A lysine near the C-terminus of the target, a polyhydroxyalkanoic acid system protein from Planctomycetia, offers a binder both a hydrocarbon stem to lean on and a positive tip to pair with. The starting design, a 63-residue minibinder with two helices, uses both. All structures here are computed, and each effect on binding is a judgment drawn from how a prediction model rates the interface, with nothing measured.

Target sequence: MIKRYSYQLLTAVADLQTEIYKHTKKPSMPKLLTAVEHSLGKESAKATLSSFMDEALQTYGDSVDDVQSQWNDYELEFSFKAMGMTVSGQLIVADDVVTVNGKIPFALSMFRGKIERTMEDALRKALQ

Starting binder: SKRTRLEIPLELYELLLEIYEALYEELVKREGGIPEEEKEEMEKRLDKMRKIREKMKKEVENA

Here is the predicted structure of the unmutated complex.
């Protein structure tokens, strides 16, 4: 019951995406790009971020659906749904920097800057 | 640090709550609004999310 989203919420999200398409005629999903420098080295940074992702899943499990994540060496591909809206991306761990490339629905484009800032702040705290 | 490990989930949860609140307000303002049952469901979820945020804030404060 508490995991069910109403048709009205899903319809509102779809309507917003349609309006954005009408105004742009060639819609693309807004992109997120964040890079955070660190001095942990890639092994320690990957281990720290994996632990953070596990903790985030335990904290947010009831607020998101369809969580998927998979590491391939030092690249993490992830996706999840929040309120019927899909967010996905790629996190890349290097020795001295972590980069996140994300895609969000057009309905959240007004929040793109805030999402980037929040992700950057979280990564800085995790990697310090 | 233990405080940092608590602050990151809180910060992300606050963003999620802010987004949900914004979507709720847009749905309520739209012509025709939303069905009362649906509105009540969203309000209950908002209340639950706010309580979780307050619990997280207290955990950070006590760390």
């Amino acid at each position: 019951m508490i995991k069910r989203y109403s048709y009205q919420l899903l319809t509102a999200v779809a309507d917003l995406q349609t309006e954005i398409y009408k105004h742009t005629k060639k819609p693309s999903m807004p992109k997120l790009l964040t890079a955070v420098e660190h001095s942990l080295g890639k092994e320690s940074a990957k281990a720290t971020l994996s632990s953070f992702m596990d903790e985030a899943l335990q904290t947010y499990g009831d607020s998101v659906d369809d969580v998927q994540s998979q590491w391939n060496d030092y690249e993490l591909e992830f996706s999840f749904k929040a309120m019927g809206m899909t967010v996905s991306g790629q996190l890349i761990v290097a020795d001295d920097v972590v980069t996140v490339n994300g895609k969000i629905p057009f309905a959240l484009s007004m929040f793109r800057g805030k999402i980037e800032r929040t992700m950057e702040d979280a990564l800085r705290k995790a990697l310090q | 640090s233990k405080r940092t490990r608590l602050e990151i989930p809180l910060e992300l949860y606050e963003l999620l709550l802010e987004i949900y609140e914004a979507l709720y307000e847009e749905l309520v303002k739209r012509e025709g609004g939303i069905p009362e049952e649906e509105k009540e469901e969203m309000e209950k979820r908002l209340d639950k999310m706010r309580k979780i945020r307050e619990k997280m804030k207290k955990e950070v404060e006590n760390a």

That lysine is target K125. Binder helix 1 runs from it past target Y60, F111 and M83, while helix 2 reaches target Y5 and Q8. Residues not marked as the target's belong to the binder. Each round is compared with the reference, the best design so far.

Round 1 makes the substitution P9A in helix 1, and the predicted bond with the target is stronger than in the starting reference. Proline rests against target T59 and makes a backbone hydrogen bond to target Y60, whereas alanine only grazes that tyrosine. The contacts do not explain the gain, which may reflect alanine's better fit in a helix. P9A is kept.

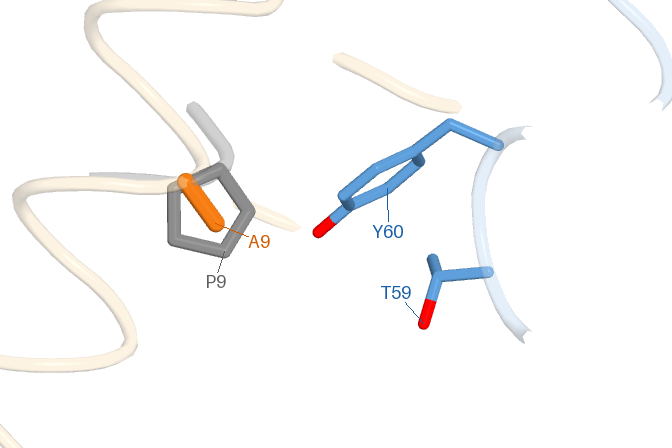
P9A beside target T59 and Y60, with the old side chain gray, the new one orange and target residues blue. Each close-up shows one of several predicted models, with close polar atoms joined by dashes; the description keeps to bonds found in a majority of the models.

With K48N in round 2, the modelled affinity stays where it was. Neither side chain at this helix 2 position has a lasting contact with the target, so the charge seems dispensable. The reference stands.

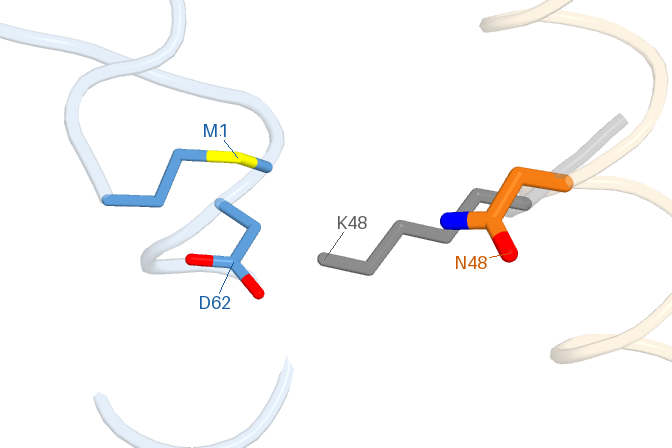
K48N with target M1 and D62.

Round 3 pairs E26N with L27D in helix 1, and binding is expected to stay about level. Position 26 trades a faint touch on target L16 for one on target M110. Aspartate gives up the leucine's packing against target L9 and A12, suggesting that this patch contributes little at this stage. Neither substitution is kept.

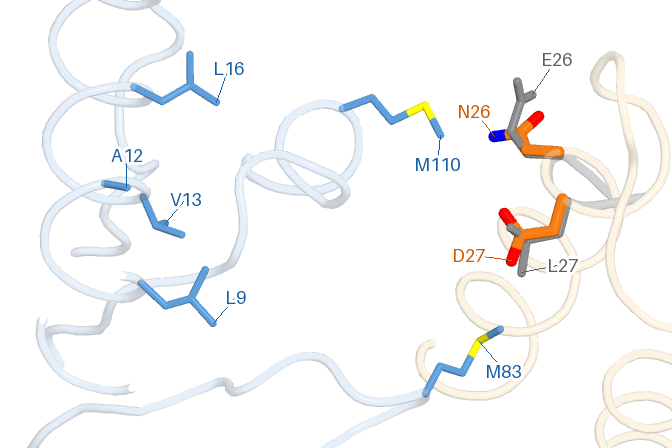
E26N and L27D with target L9, A12, L16 and M110.

Once Y20H enters helix 1 in round 4, computed affinity is higher. Histidine lies against target M83 as tyrosine does, but adds a hydrogen bond to target Y5, plausibly because its smaller ring places a nitrogen within reach. In the loop, R30 also gains a salt bridge to target E19. Y20H joins the reference.

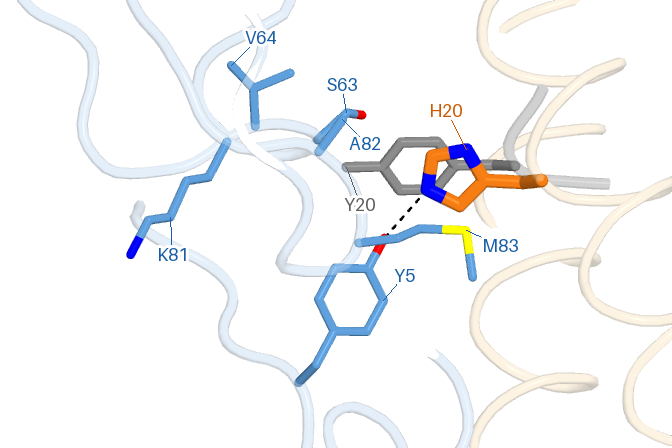
Y20H with target Y5 and M83.

In round 5, I52K probably makes no difference to modelled binding. Isoleucine has no steady partner from this helix 2 position, while lysine hydrogen-bonds to the backbone of target T59. Such a bond may barely repay the cost of pinning down a flexible side chain. I52 stays.

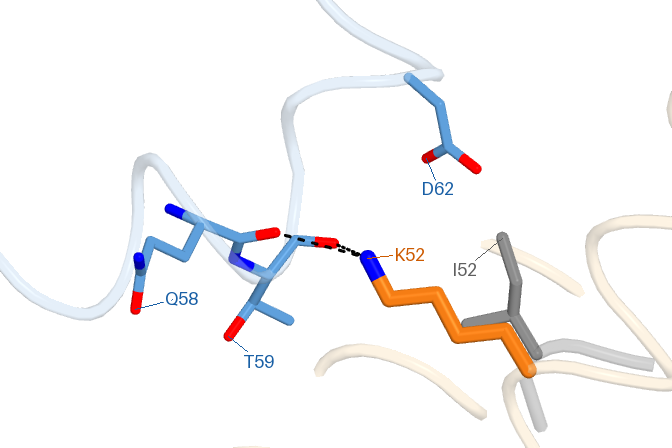
I52K with target Q58, T59 and D62.

In round 6's variant, I8A with L15D, the predicted bond with the target is far weaker. In the reference, these helix 1 residues fill largely nonpolar sites: I8 among target F52, A122, K125 and A126, and L15 against target K114, I115 and T118. The variant cannot be placed reliably on the target. Shrinking one side chain and charging the other could each be responsible, and both changes are dropped.

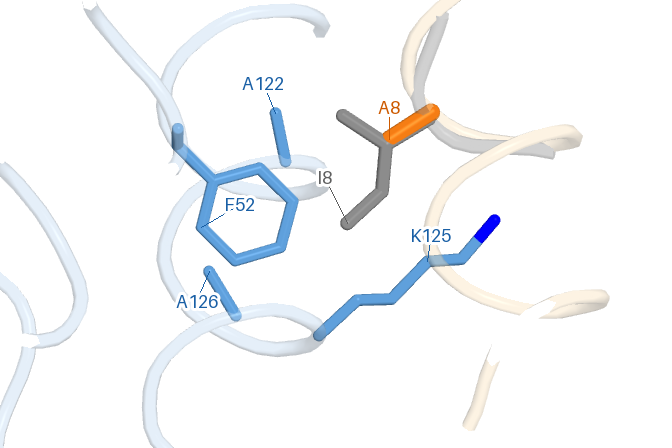
I8A, overlaid on the earlier design's pose, with target F52, A122, K125 and A126.

With R45V in round 7, predicted affinity holds steady. Valine on helix 2 still leans on target Y5, so a short nonpolar group appears able to stand in for arginine's stem. The reference retains R45.

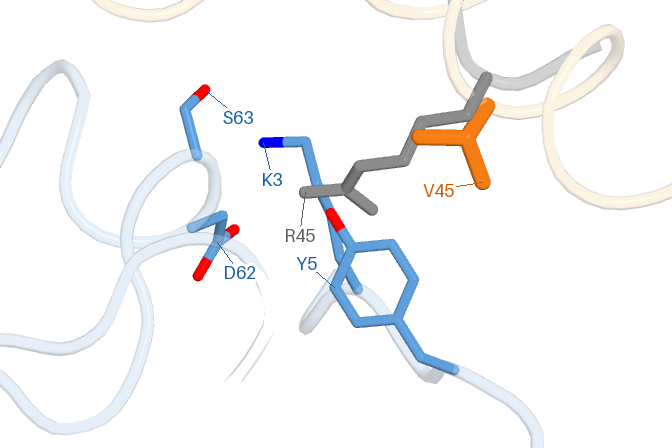
R45V with target K3 and Y5.

Round 8 combines E26V and M42W, and binding is expected to decrease. On helix 1, valine loosens the glutamate's contact with target L16. On helix 2, tryptophan meets target L9, whereas methionine meets target M83. Distant contacts also go, including R5's hydrogen bond to target S51, so the bulky ring may shift the binder, although neither substitution is tested alone. Both are discarded.

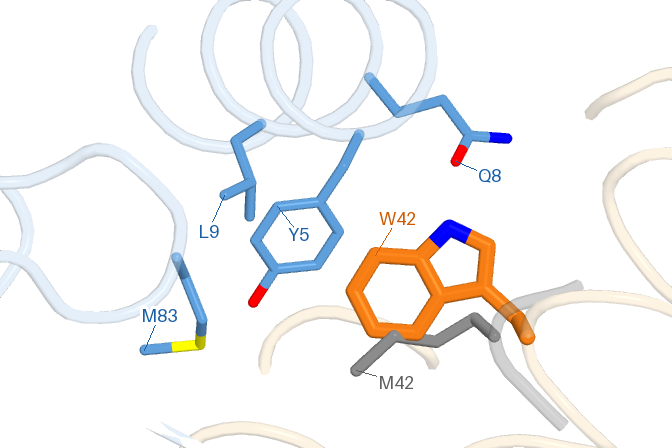
M42W with target L9 and M83.

Once L15I and I19T are in helix 1 in round 9, computed affinity is much lower. The reference sets L15 against target K114, I115 and T118, and I19 against target F111, but the variant has no trustworthy placement. Isoleucine branches closer to the backbone than leucine, and threonine is small and polar, so either might spoil this nonpolar fit. The reference is unchanged.

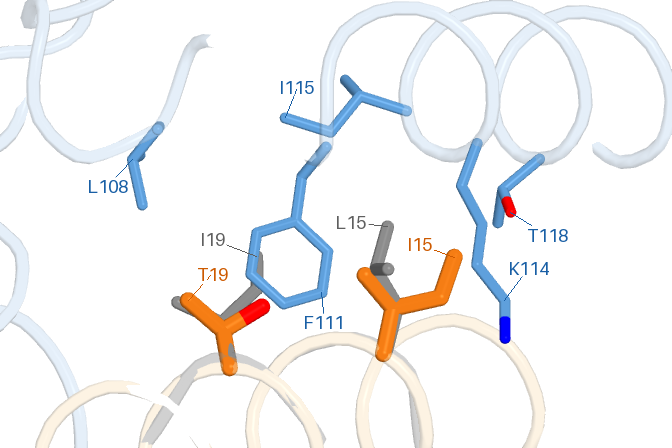
L15I and I19T, overlaid on the earlier design's pose, with target F111, K114, I115 and T118.

Y13F and A22G, in round 10, probably improve modelled binding. Phenylalanine loses the hydrogen bond to target S63, but stays against target Y60 and gains a backbone hydrogen bond to it. Farther along helix 1, glycine mostly relinquishes alanine's contact with target F111, while L23 reaches target A107. Trimming these side chains may let the helix settle better. Both are carried forward, with no way to divide the credit.

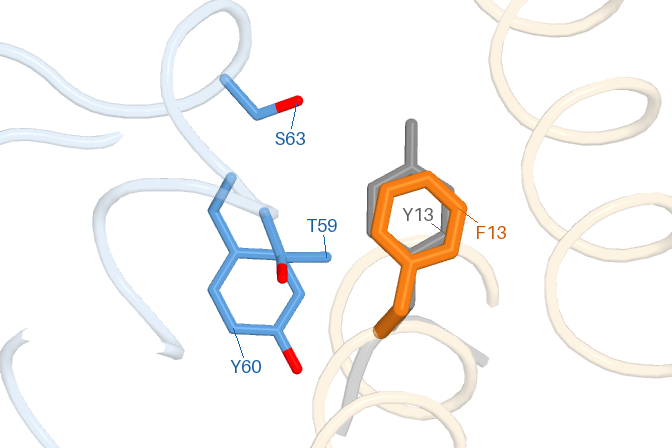
Y13F with target T59, Y60 and S63.

In round 11's variant, R5K with R30S, the predicted bond with the target is weaker. Lysine on helix 1 preserves the contacts with target S51 and F52 but lacks arginine's salt bridge to target E55. In the loop, serine loses only glancing contacts. The salt bridge is thus the likelier cause, since equal charge need not mean equal reach or geometry. Both arginines stay.

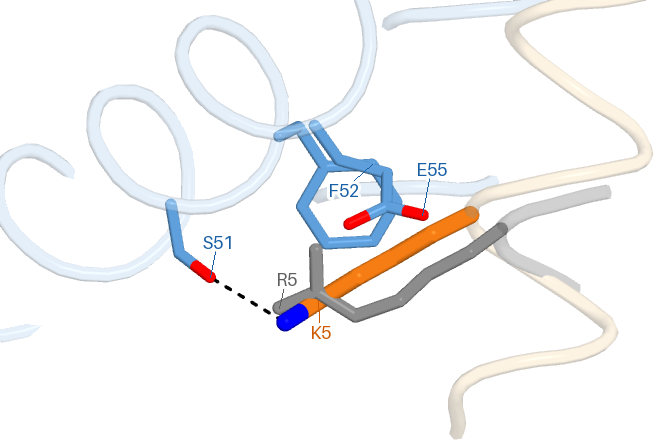
R5K with target S51, F52 and E55.

With L23V in round 12, modelled affinity remains about the same. This helix 1 position keeps target M83 and exchanges target A107 and L108 for target M85, apparently an even trade of nonpolar surface. L23 is retained.

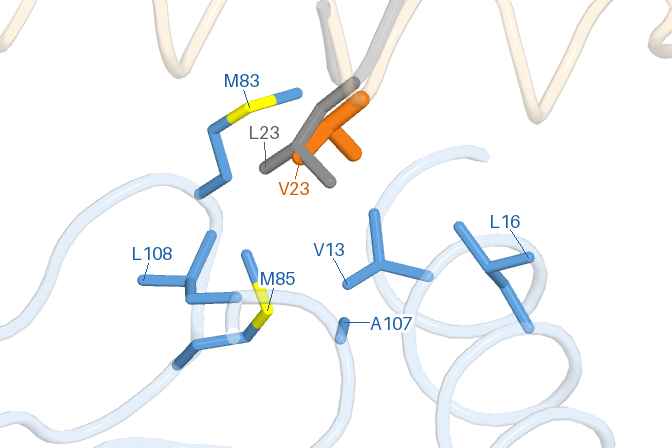
L23V with target M83, M85, A107 and L108.

Round 13 brings R3K, and binding is expected to stay level with the reference. Neither residue engages the target steadily from the start of helix 1, and the charge is conserved. The substitution is not adopted.

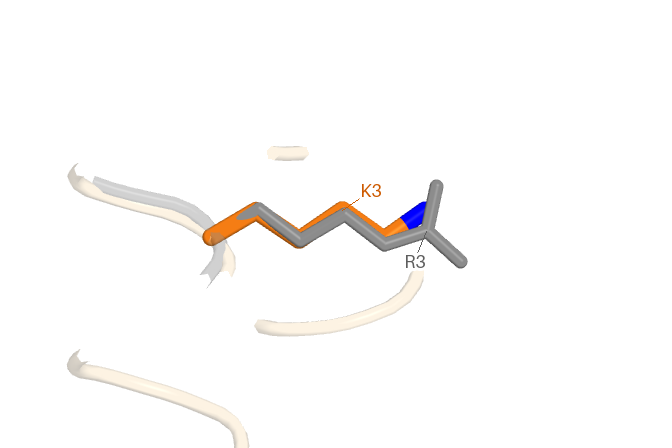
R3K, with no target residue close enough to draw.

Once E11L and E38T are in the sequence in round 14, computed affinity is higher. On helix 1, E11 forms a salt bridge with target K125 but sits near the like charge of target D121. Leucine packs against both, presumably easing the repulsion, while E7 takes over the salt bridge. On helix 2, position 38 moves from target S6 and Q8 to target L9, and E41 gains a hydrogen bond to the backbone of target S6. Either substitution could drive the gain, and both enter the reference.

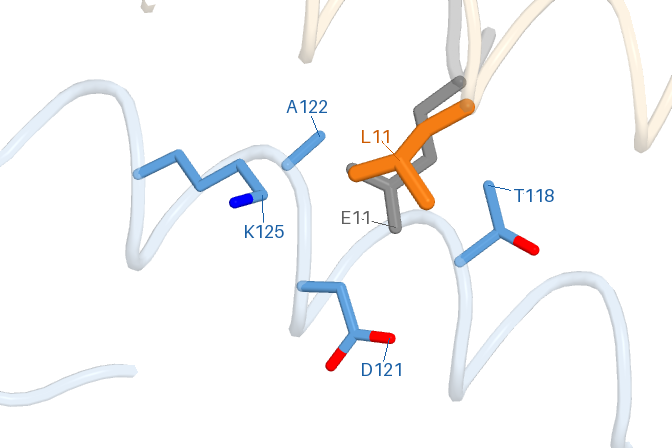
E11L with target D121 and K125.

T38V and R45E, both on helix 2 in round 15, probably impair modelled binding. Valine keeps target L9 and adds target Q8. Glutamate still rests on target Y5 but cannot donate arginine's hydrogen bonds to the backbone of target K3 and R4. Since valine at position 45 is tolerated in an earlier reference, the negative charge may matter more than the lost bonds, though T38V could also contribute. Neither is kept.

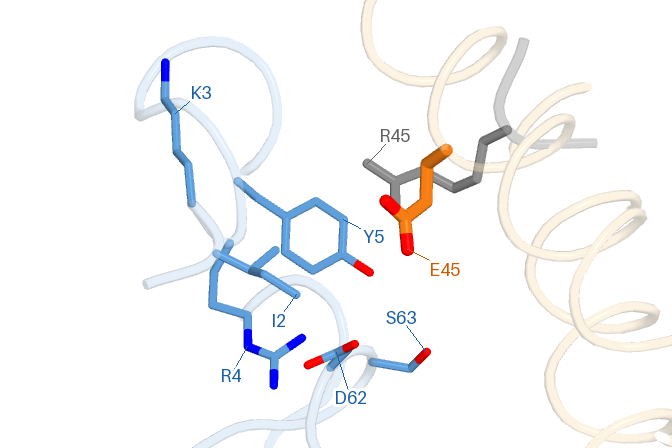
R45E with target K3, R4, Y5 and D62.

In round 16's variant, I8M with L12A in helix 1, the predicted bond with the target is weaker. Methionine keeps target F52, K125 and A126 and adds target A122. Position 12 goes from brushing target T118 to resting on target Y60. These contacts leave the decline unexplained, and the reference stands.

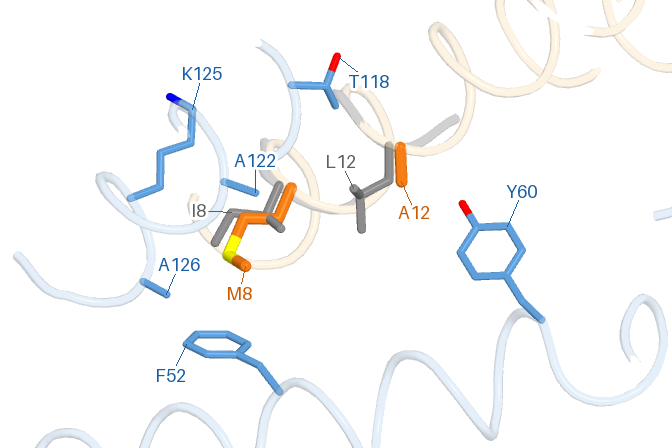
I8M and L12A with target F52, Y60, T118 and A122.

With E7Y in round 17, computed affinity falls sharply. Tyrosine on helix 1 still lies along target K125 but cannot form glutamate's salt bridge, and L11 loses its hold on the same lysine. Losing charge pairing and neighbouring packing together may account for the large effect. E7 stays.

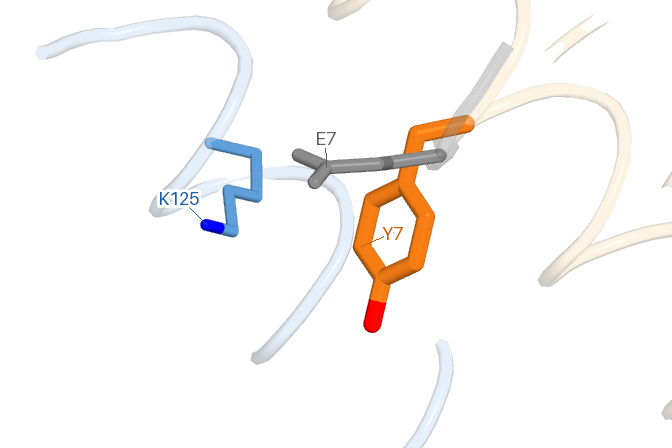
E7Y with target K125.

The best design overall is the reference from round 14, carrying P9A, E11L, Y13F, Y20H, A22G and E38T. Its interface is modelled with confidence, and it is predicted to bind far better than the start.

Final binder: SKRTRLEIALLLFELLLEIHEGLYEELVKREGGIPEETKEEMEKRLDKMRKIREKMKKEVENA

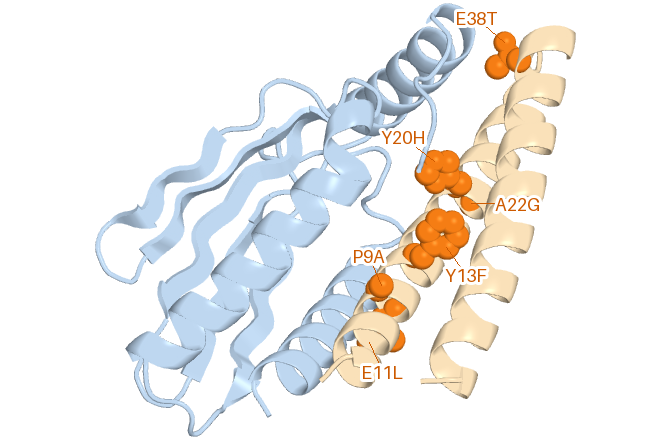
The final complex, with the target pale blue, the binder pale orange and side chains that differ from the start as orange spheres.

Against this target, the predictions favor a nonpolar stripe along helix 1: isoleucine at 8 by target F52, leucine at 15 by target I115, and isoleucine at 19 by target F111. Around it, they favor arginine at 5 for target E55, glutamate at 7 and leucine at 11 for target K125, histidine at 20 for target Y5, and alanine over proline at 9. Phenylalanine at 13 with glycine at 22 also fares well, as do threonine at 38 and arginine at 45 on helix 2. Of these preferences, only those at 7, 9 and 20 are established by single substitutions. Positions 3, 23, 48 and 52 tolerate the changes tried. The predictions argue against shrinking, reshaping or adding polarity to the stripe, breaking the salt bridges to target E55 and K125, and, more tentatively, placing a bulky ring at 42 or an acid at 45.